User: The target is UPF0738 protein LQ50_19070 from Bacillaceae.

Target sequence: MKKLEVEKIIVEKDQYTAIMQEEIDKELAKTLQAGGRMLVDSDGLAFVYILEDESSFYYVAFSQATWPQLHEVLSQSASLTLRLNNDITIELVSIVEELSFLTENIEGNSNYGEEMEKAVQEFFN

Starting minibinder: MDLEELRKYPALIRIVEEEIKRAEEEGRSFGISMFGVAFYYINGELKVELTKDEKEVEKALEEFENQ

In silico complex, binder last:
């Protein structure tokens, strides 16, 4: 599995940008497309956005450290870009719609695990 | 490991089926990752992918089912 971690989400002139913990190789980054889908990682207490190339999924993890700004993106219906490296950024299409669905679906839902349910309640109200 | 093999873990399968039902009611996809397994439901098709080594997954699922 290709799991990629987000270090932080920054805001510059009303633009939200997710910064990768480790720079993504330029050749790989050129092939990646935003998949428009999110998963819940109950084991890691994270929301995961899927990037795709022709043959593989890459999982971009938004752990609790990023949730304050991720909440801002959701509540403002803002766009969020992902900086894969110094040369390449991509827009995370549909992230607000996906995150809205996931946070609503987790509320009061023990299927996602008690710890995940409580964390989402705390950070996303 | 594939969906057929995961059927021997009924507590996990019940969770996945419940979330599929919710997604269908909303006309949406869904995804969840737990116990080293990712489930991915799009256009009426469920896909499964391991996110950890198969032996780690089997151990975690056996522990979950025995709670």
């Amino acid at each position: 599995m290709k799991k990629l971690e987000v270090e932080k989400i920054i805001v510059e002139k009303d633009q939200y940008t997710a910064i990768m913990q480790e720079e993504i190789d330029k050749e790989l980054a050129k092939t990646l497309q935003a998949g428009g889908r999110m998963l819940v990682d109950s084991d890691g207490l994270a929301f995961v956005y899927i990037l795709e190339d022709e043959s593989s999924f890459y999982y971009v993890a938004f752990s609790q450290a990023t949730w304050p700004q991720l909440h801002e993106v959701l509540s403002q219906s803002a766009s969020l870009t992902l900086r894969l490296n110094n040369d390449i950024t991509i827009e995370l299409v549909s992230i607000v719609e996906e995150l809205s669905f996931l946070t609503e679906n987790i509320e009061g839902n023990s299927n996602y695990g008690e710890e995940m349910e409580k964390a989402v309640q705390e950070f996303f109200n | 490991m594939d969906l057929e093999e995961l059927r021997k873990y009924p507590a996990l399968i019940r969770i996945v089926e419940e979330e599929i039902k919710r997604a269908e009611e909303e006309g949406r996809s869904f995804g969840i990752s737990m116990f080293g397994v990712a489930f991915y439901y799009i256009n009426g098709e469920l896909k499964v992918e391991l996110t950890k080594d198969e032996k780690e997954v089997e151990k975690a699922l056996e522990e979950f089912e025995n709670q």

Expert: All structures and binding effects here are computed, and only experiments could confirm them.

User: What does the binder substitution p.Ile32Phe do?

Expert: Predicted affinity decreases. Ile32, in the binder's first strand, rests against target Tyr112. The variant has no reliable pose, so a poor fit for the rigid aromatic ring is only an inference. The starting sequence remains the best design so far.

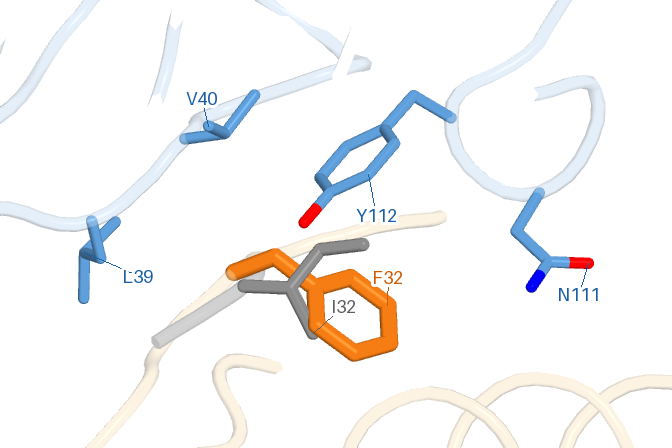
Binder p.Ile32Phe, old side chain gray and new orange, with target Leu39, Val40, Asn111 and Tyr112 in blue. These views use one predicted model apiece and draw its polar contacts as dashes; the discussion ignores those that don't recur across predictions.

User: What about p.Ser29Asn?

Expert: This design underperforms in silico. Binder Ser29 hydrogen-bonds from a loop to target Arg37. Asparagine is also polar, but its longer reach may not suit that spacing; its placement is too uncertain to tell. Serine stays.

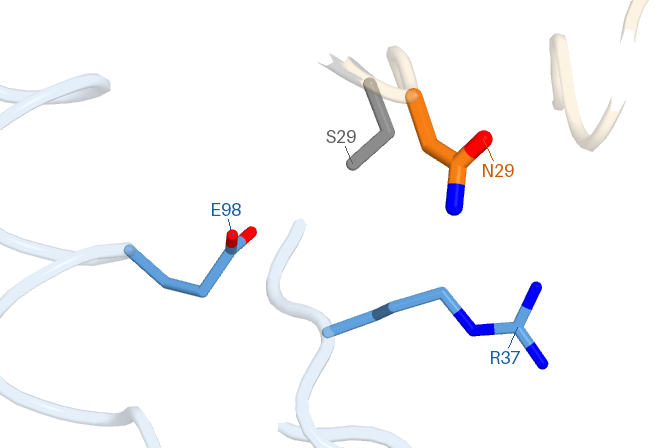
Binder p.Ser29Asn with target Arg37 and Glu98.

User: And p.Gly31Val?

Expert: The predicted loss is large. Binder Gly31 pairs its strand backbone with that of target Val40, and the variant cannot be placed confidently. A branched side chain probably crowds this close approach, so glycine is kept.

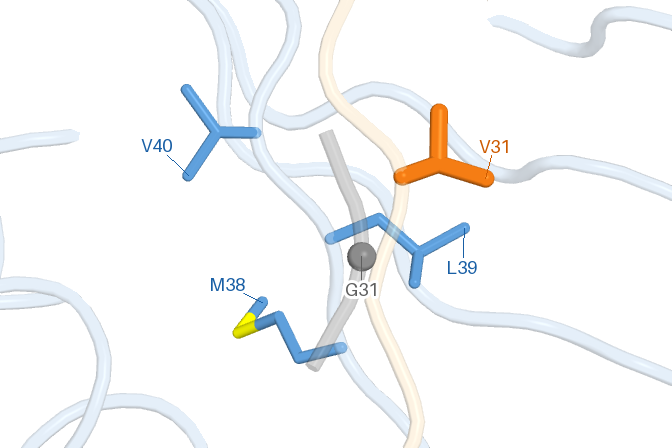
Binder p.Gly31Val beside target Met38, Leu39 and Val40.

User: How does p.Lys52Arg fare?

Expert: Predicted affinity is essentially unchanged. Lys52, in a binder loop, only grazes target Asp43, whereas arginine forms a salt bridge with it. The cost of pulling both charges from water may offset their attraction. The substitution is not retained.

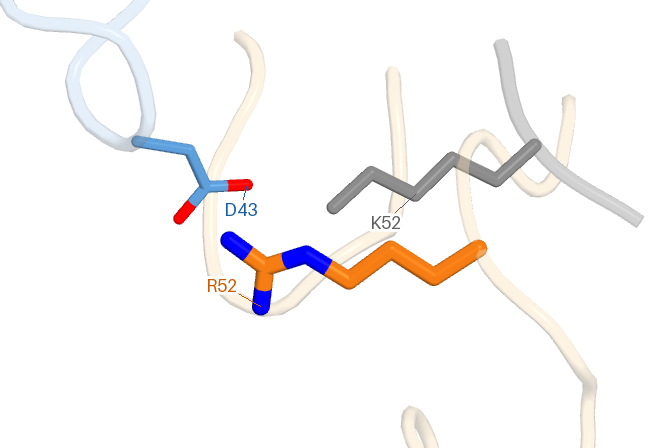
Binder p.Lys52Arg with target Asp43.

User: What happens with p.Glu19His and p.Arg22Asn together?

Expert: The modelled interface deteriorates sharply, and both are dropped. In the binder's second helix, Glu19 hydrogen-bonds to target Asn105, Asn109, Asn111 and Tyr112, while binder Arg22 skims target Asn105 and Asn109. No dependable pose emerges. Histidine plausibly cannot reproduce the carboxylate's network, though neither substitution is isolated.

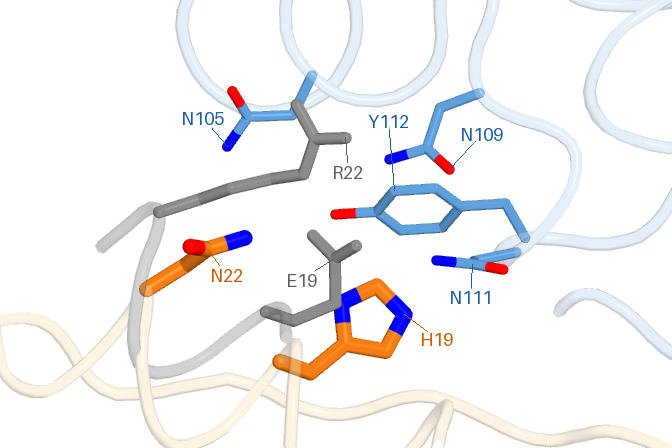
Binder p.Glu19His and p.Arg22Asn with target Asn105, Asn109, Asn111 and Tyr112.

User: And p.Arg28His with p.Thr51Ile?

Expert: The design ties with the best so far in silico. Binder loop residue Arg28 forms salt bridges with target Glu97 and Glu98 and leans on Phe101. Histidine gives up the bridges but hydrogen-bonds to Glu98 and keeps the ring contact. At binder loop position 51, both threonine and isoleucine touch target Met1. Neither change carries forward.

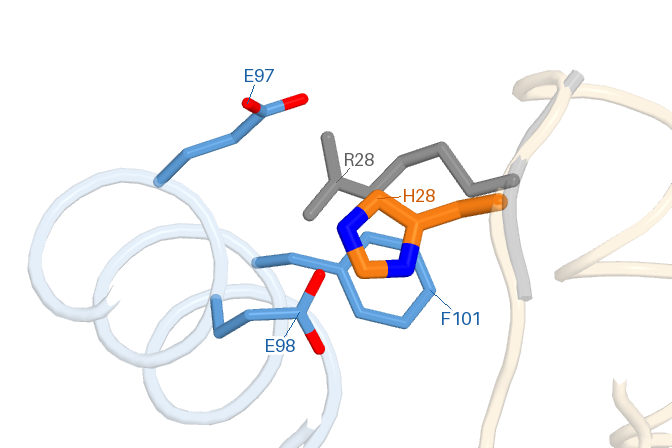
Binder p.Arg28His with target Glu97, Glu98 and Phe101.

User: What about p.Arg22His, p.Gly31Leu and p.Thr51Val?

Expert: Together they are expected to reduce affinity greatly, so all are discarded. Their new contacts are uncertain. Binder Arg22 scarcely reaches the target, and Thr51 meets target Met1. Leucine crowding the backbone pairing with target Val40 would fit the earlier p.Gly31Val result, but this combination cannot establish the cause.

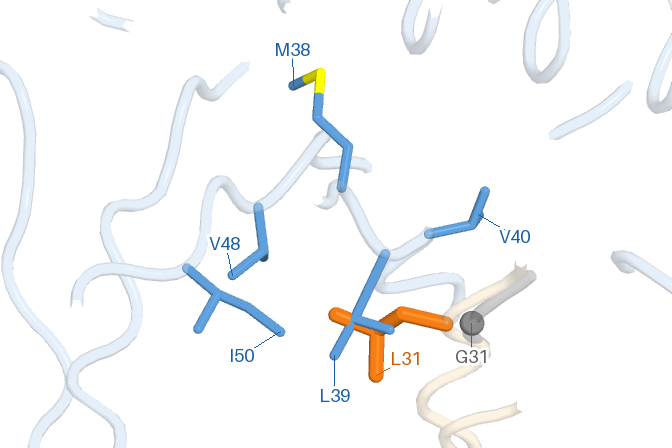
Binder p.Gly31Leu, laid onto the earlier design's pose, with target Met38, Leu39, Val40, Val48 and Ile50.

User: How do p.Arg28Thr and p.Tyr40Val compare?

Expert: Predicted affinity holds about level. Binder Thr28 loses arginine's salt bridges and only brushes target Phe101. In the binder's second strand, Tyr40 lies against target Leu39 and Phe57, while valine hardly reaches Leu39 and Tyr59. These thinner contacts do not explain the even result, and neither substitution is adopted.

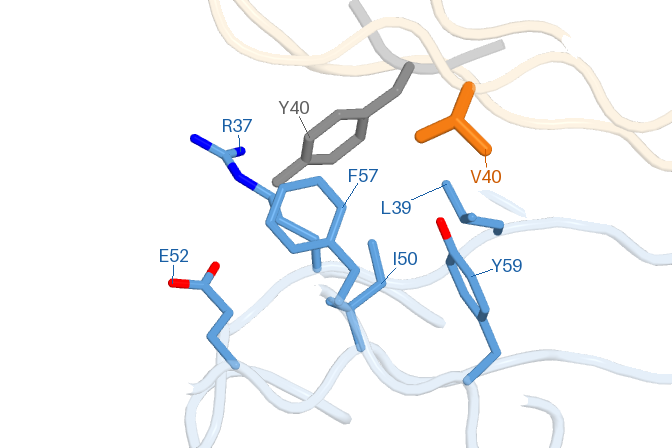
Binder p.Tyr40Val with target Leu39, Ile50, Phe57 and Tyr59.

User: And p.Glu18Trp plus p.Ile32Leu?

Expert: This brings a large predicted loss, and neither is kept. Binder Glu18, in the second helix, hydrogen-bonds to target Asn111, next to the Tyr112 that binder Ile32 contacts. Removing the carboxylate and changing the branching could both disturb this patch, but there is no trustworthy pose to inspect.

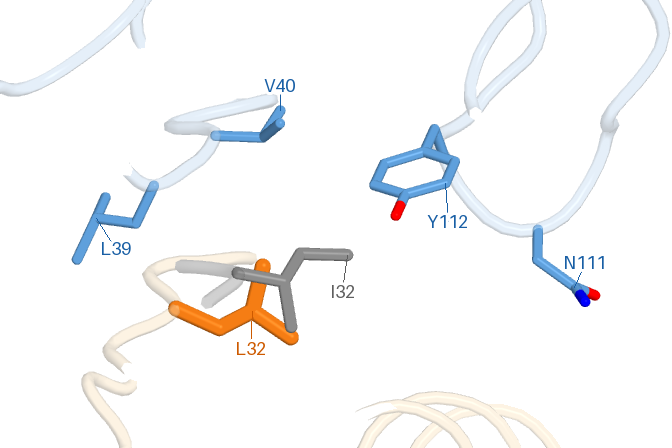
Binder p.Ile32Leu with target Leu39, Val40, Asn111 and Tyr112.

User: What do p.Ile15Leu and p.Gly31Ser do?

Expert: The design underperforms badly in silico and is set aside. Binder Ile15, in the second helix, sits against target Asn111, and binder Gly31 pairs with target Val40. The variant's position is unresolved. Even serine may be too large for the glycine site, although the leucine could contribute.

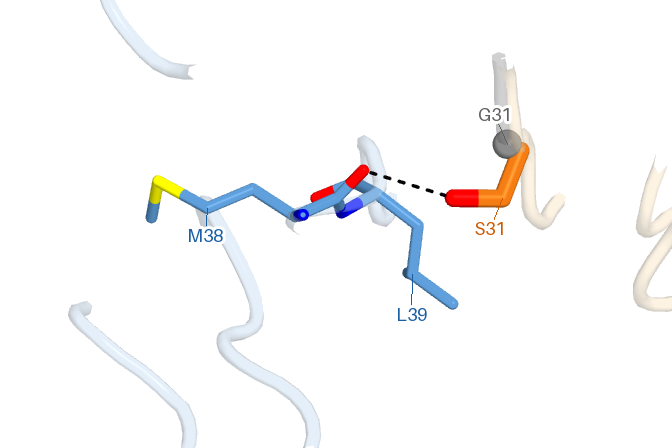
Binder p.Gly31Ser beside target Met38 and Leu39.

User: What about p.Glu18Trp, p.Arg28Met and p.Phe39Ser?

Expert: Predicted affinity decreases, so none carries forward. The binder loses the carboxylate that bonds to target Asn111 and the charge that pairs with target Glu97 and Glu98. Its second-strand Phe39 has only glancing contact with target Leu39 beforehand. The new pose is uncertain, and the effects cannot be separated.

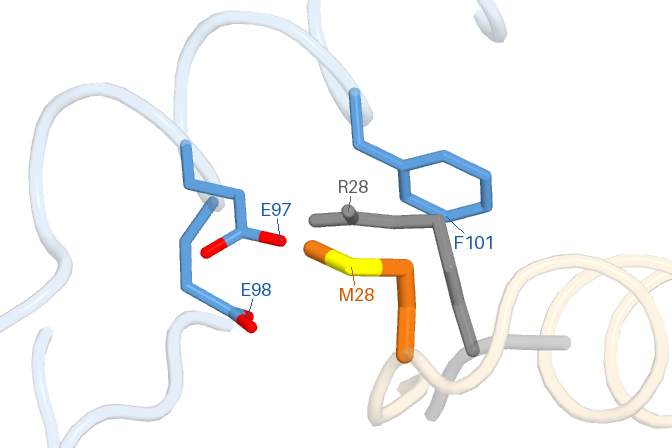
Binder p.Arg28Met with target Glu97, Glu98 and Phe101.

User: And p.Glu18Met alone?

Expert: It is expected to reduce affinity. Methionine is a poor replacement for glutamate as a hydrogen-bond partner to target Asn111. Although the variant has no settled pose, losing that bond would fit both tryptophan-containing designs too. Binder Glu18 stays.

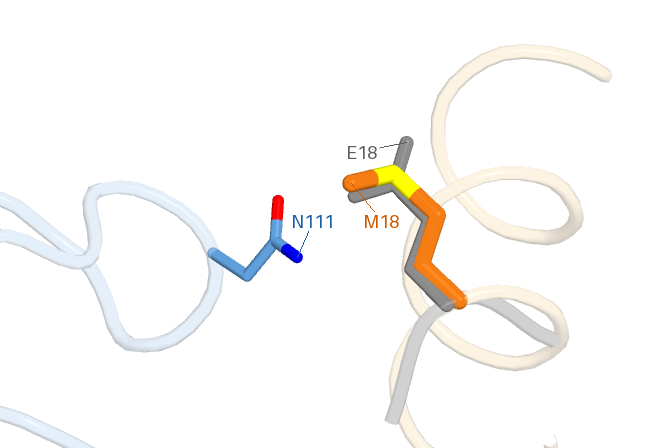
Binder p.Glu18Met with target Asn111.

User: What happens with p.Glu26Arg and p.Ser33Ala?

Expert: The modelled interface improves. In the binder's second helix, Arg26 lies against target Phe101 as glutamate does. In its first strand, Ala33 preserves serine's backbone bonds to target Val40 and Ser42 and its contact with Asp41. These unchanged contacts leave the gain unexplained, though arginine may better suit the target's nearby Glu97 and Glu98. Both substitutions enter the best design so far.

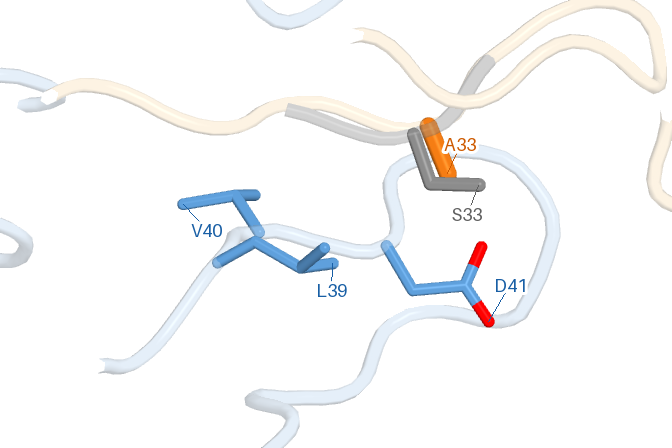
Binder p.Ser33Ala with target Leu39, Val40 and Asp41.

User: From there, what about p.Ala33Glu and p.Phe35Leu?

Expert: The result is a predicted loss. Binder Glu33 keeps the backbone pairing, extends it to target Asp43 and forms a salt bridge with target Lys3, but puts negative charge beside target Asp41 and Asp43. Binder Leu35 retains the loop's backbone bond to Asp43, while binder Met34 loses contact with target Ser42. Repulsion may outweigh the added bonds, though leucine's share is unknown. Ala33 and Phe35 stay.

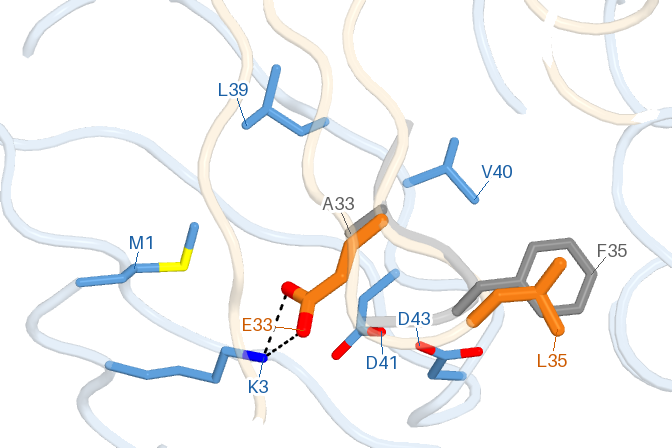
Binder p.Ala33Glu and p.Phe35Leu with target Lys3, Val40, Asp41 and Asp43.

User: How do p.Ile32Met, p.Met34Gln and p.Glu45Lys fare?

Expert: This design outperforms the best so far in silico, and all three are kept. Binder Met32 maintains contact with target Tyr112, perhaps flexing where phenylalanine or leucine cannot. On the same strand, Gln34 still touches target Ser42 but trades methionine's Tyr112 contact for a hydrogen bond to the target's Asn111 backbone. Position 45, in the binder's third strand, makes no steady contact either way. Binder Tyr40 also gains a hydrogen bond to target Tyr59. No single substitution can take the credit.

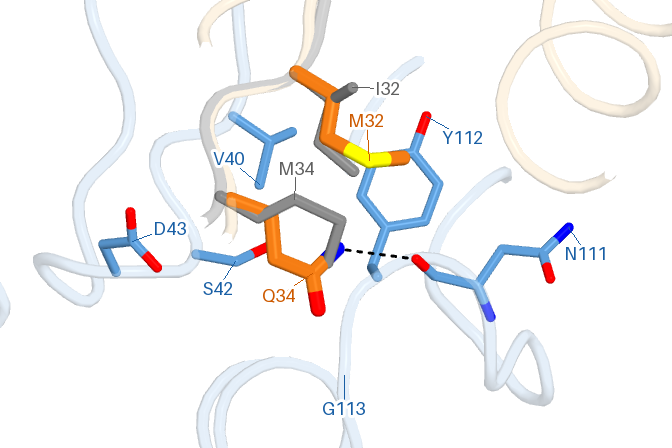
Binder p.Met34Gln and p.Ile32Met with target Val40, Ser42, Asn111 and Tyr112.

User: And p.Tyr40Leu?

Expert: Predicted affinity increases. Binder Tyr40 contacts target Leu39, Ile50 and Tyr59, hydrogen-bonding to the last; leucine instead nestles against Ile50 and Phe57. Binder Ile42 now reaches Phe57 too, while binder Arg22 loses a bond to the target's Asn105 backbone. Better hydrophobic fit may outweigh the lost bonds, with leucine reaching further than the valine tried in an earlier background. Leucine is kept.

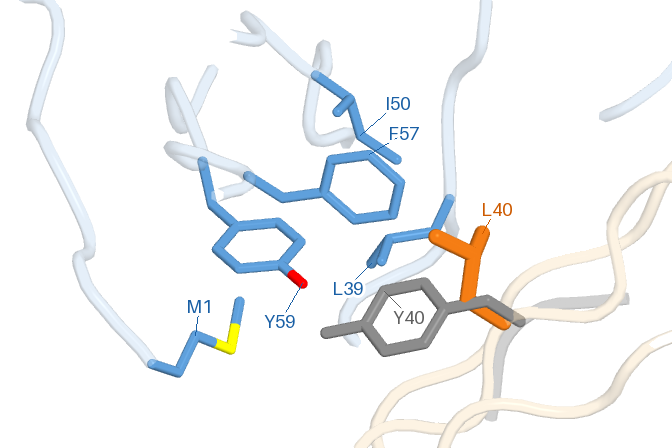
Binder p.Tyr40Leu with target Leu39, Ile50, Phe57 and Tyr59.

User: Which design is best overall?

Expert: The one carrying p.Glu26Arg, p.Ile32Met, p.Ser33Ala, p.Met34Gln, p.Tyr40Leu and p.Glu45Lys. It shows a large predicted gain over the start, with a confidently modelled interface.

Its sequence: MDLEELRKYPALIRIVEEEIKRAEERGRSFGMAQFGVAFLYINGKLKVELTKDEKEVEKALEEFENQ

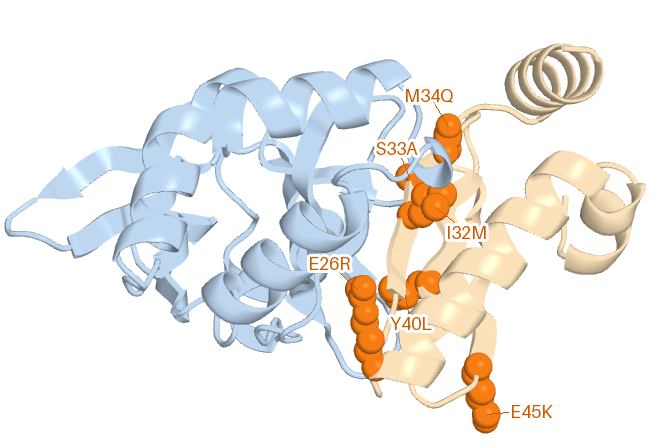
The final complex, target pale blue and binder pale orange, with side chains that differ from the start as orange spheres.

User: What does this target want from a binder?

Expert: The predictions favor a binder strand paired closely with target Val40 and Ser42, with glycine at binder position 31 and a small, uncharged residue at 33. The backbone of binder residues 35 and 36 continues the bonding to target Asp43.

They also favor binder Glu18 and Glu19 as polar partners for the target's asparagine-rich patch around Asn111 and Tyr112. Hydrophobic Ile15, flexible Met32 and polar Gln34 complete the binder's side there, though the last two are supported only jointly. Medium-sized aliphatic residues at binder positions 40 and 42 suit the target surface around Ile50 and Phe57. Binder Arg26 and Arg28 cover target Phe101, although the salt bridges from position 28 appear dispensable.

The predictions argue against any side chain at binder position 31, phenylalanine at 32, asparagine at 29, negative charge at 33, and removing the carboxylates at 18 or 19. An added salt bridge alone, as at position 52, need not bring a predicted gain.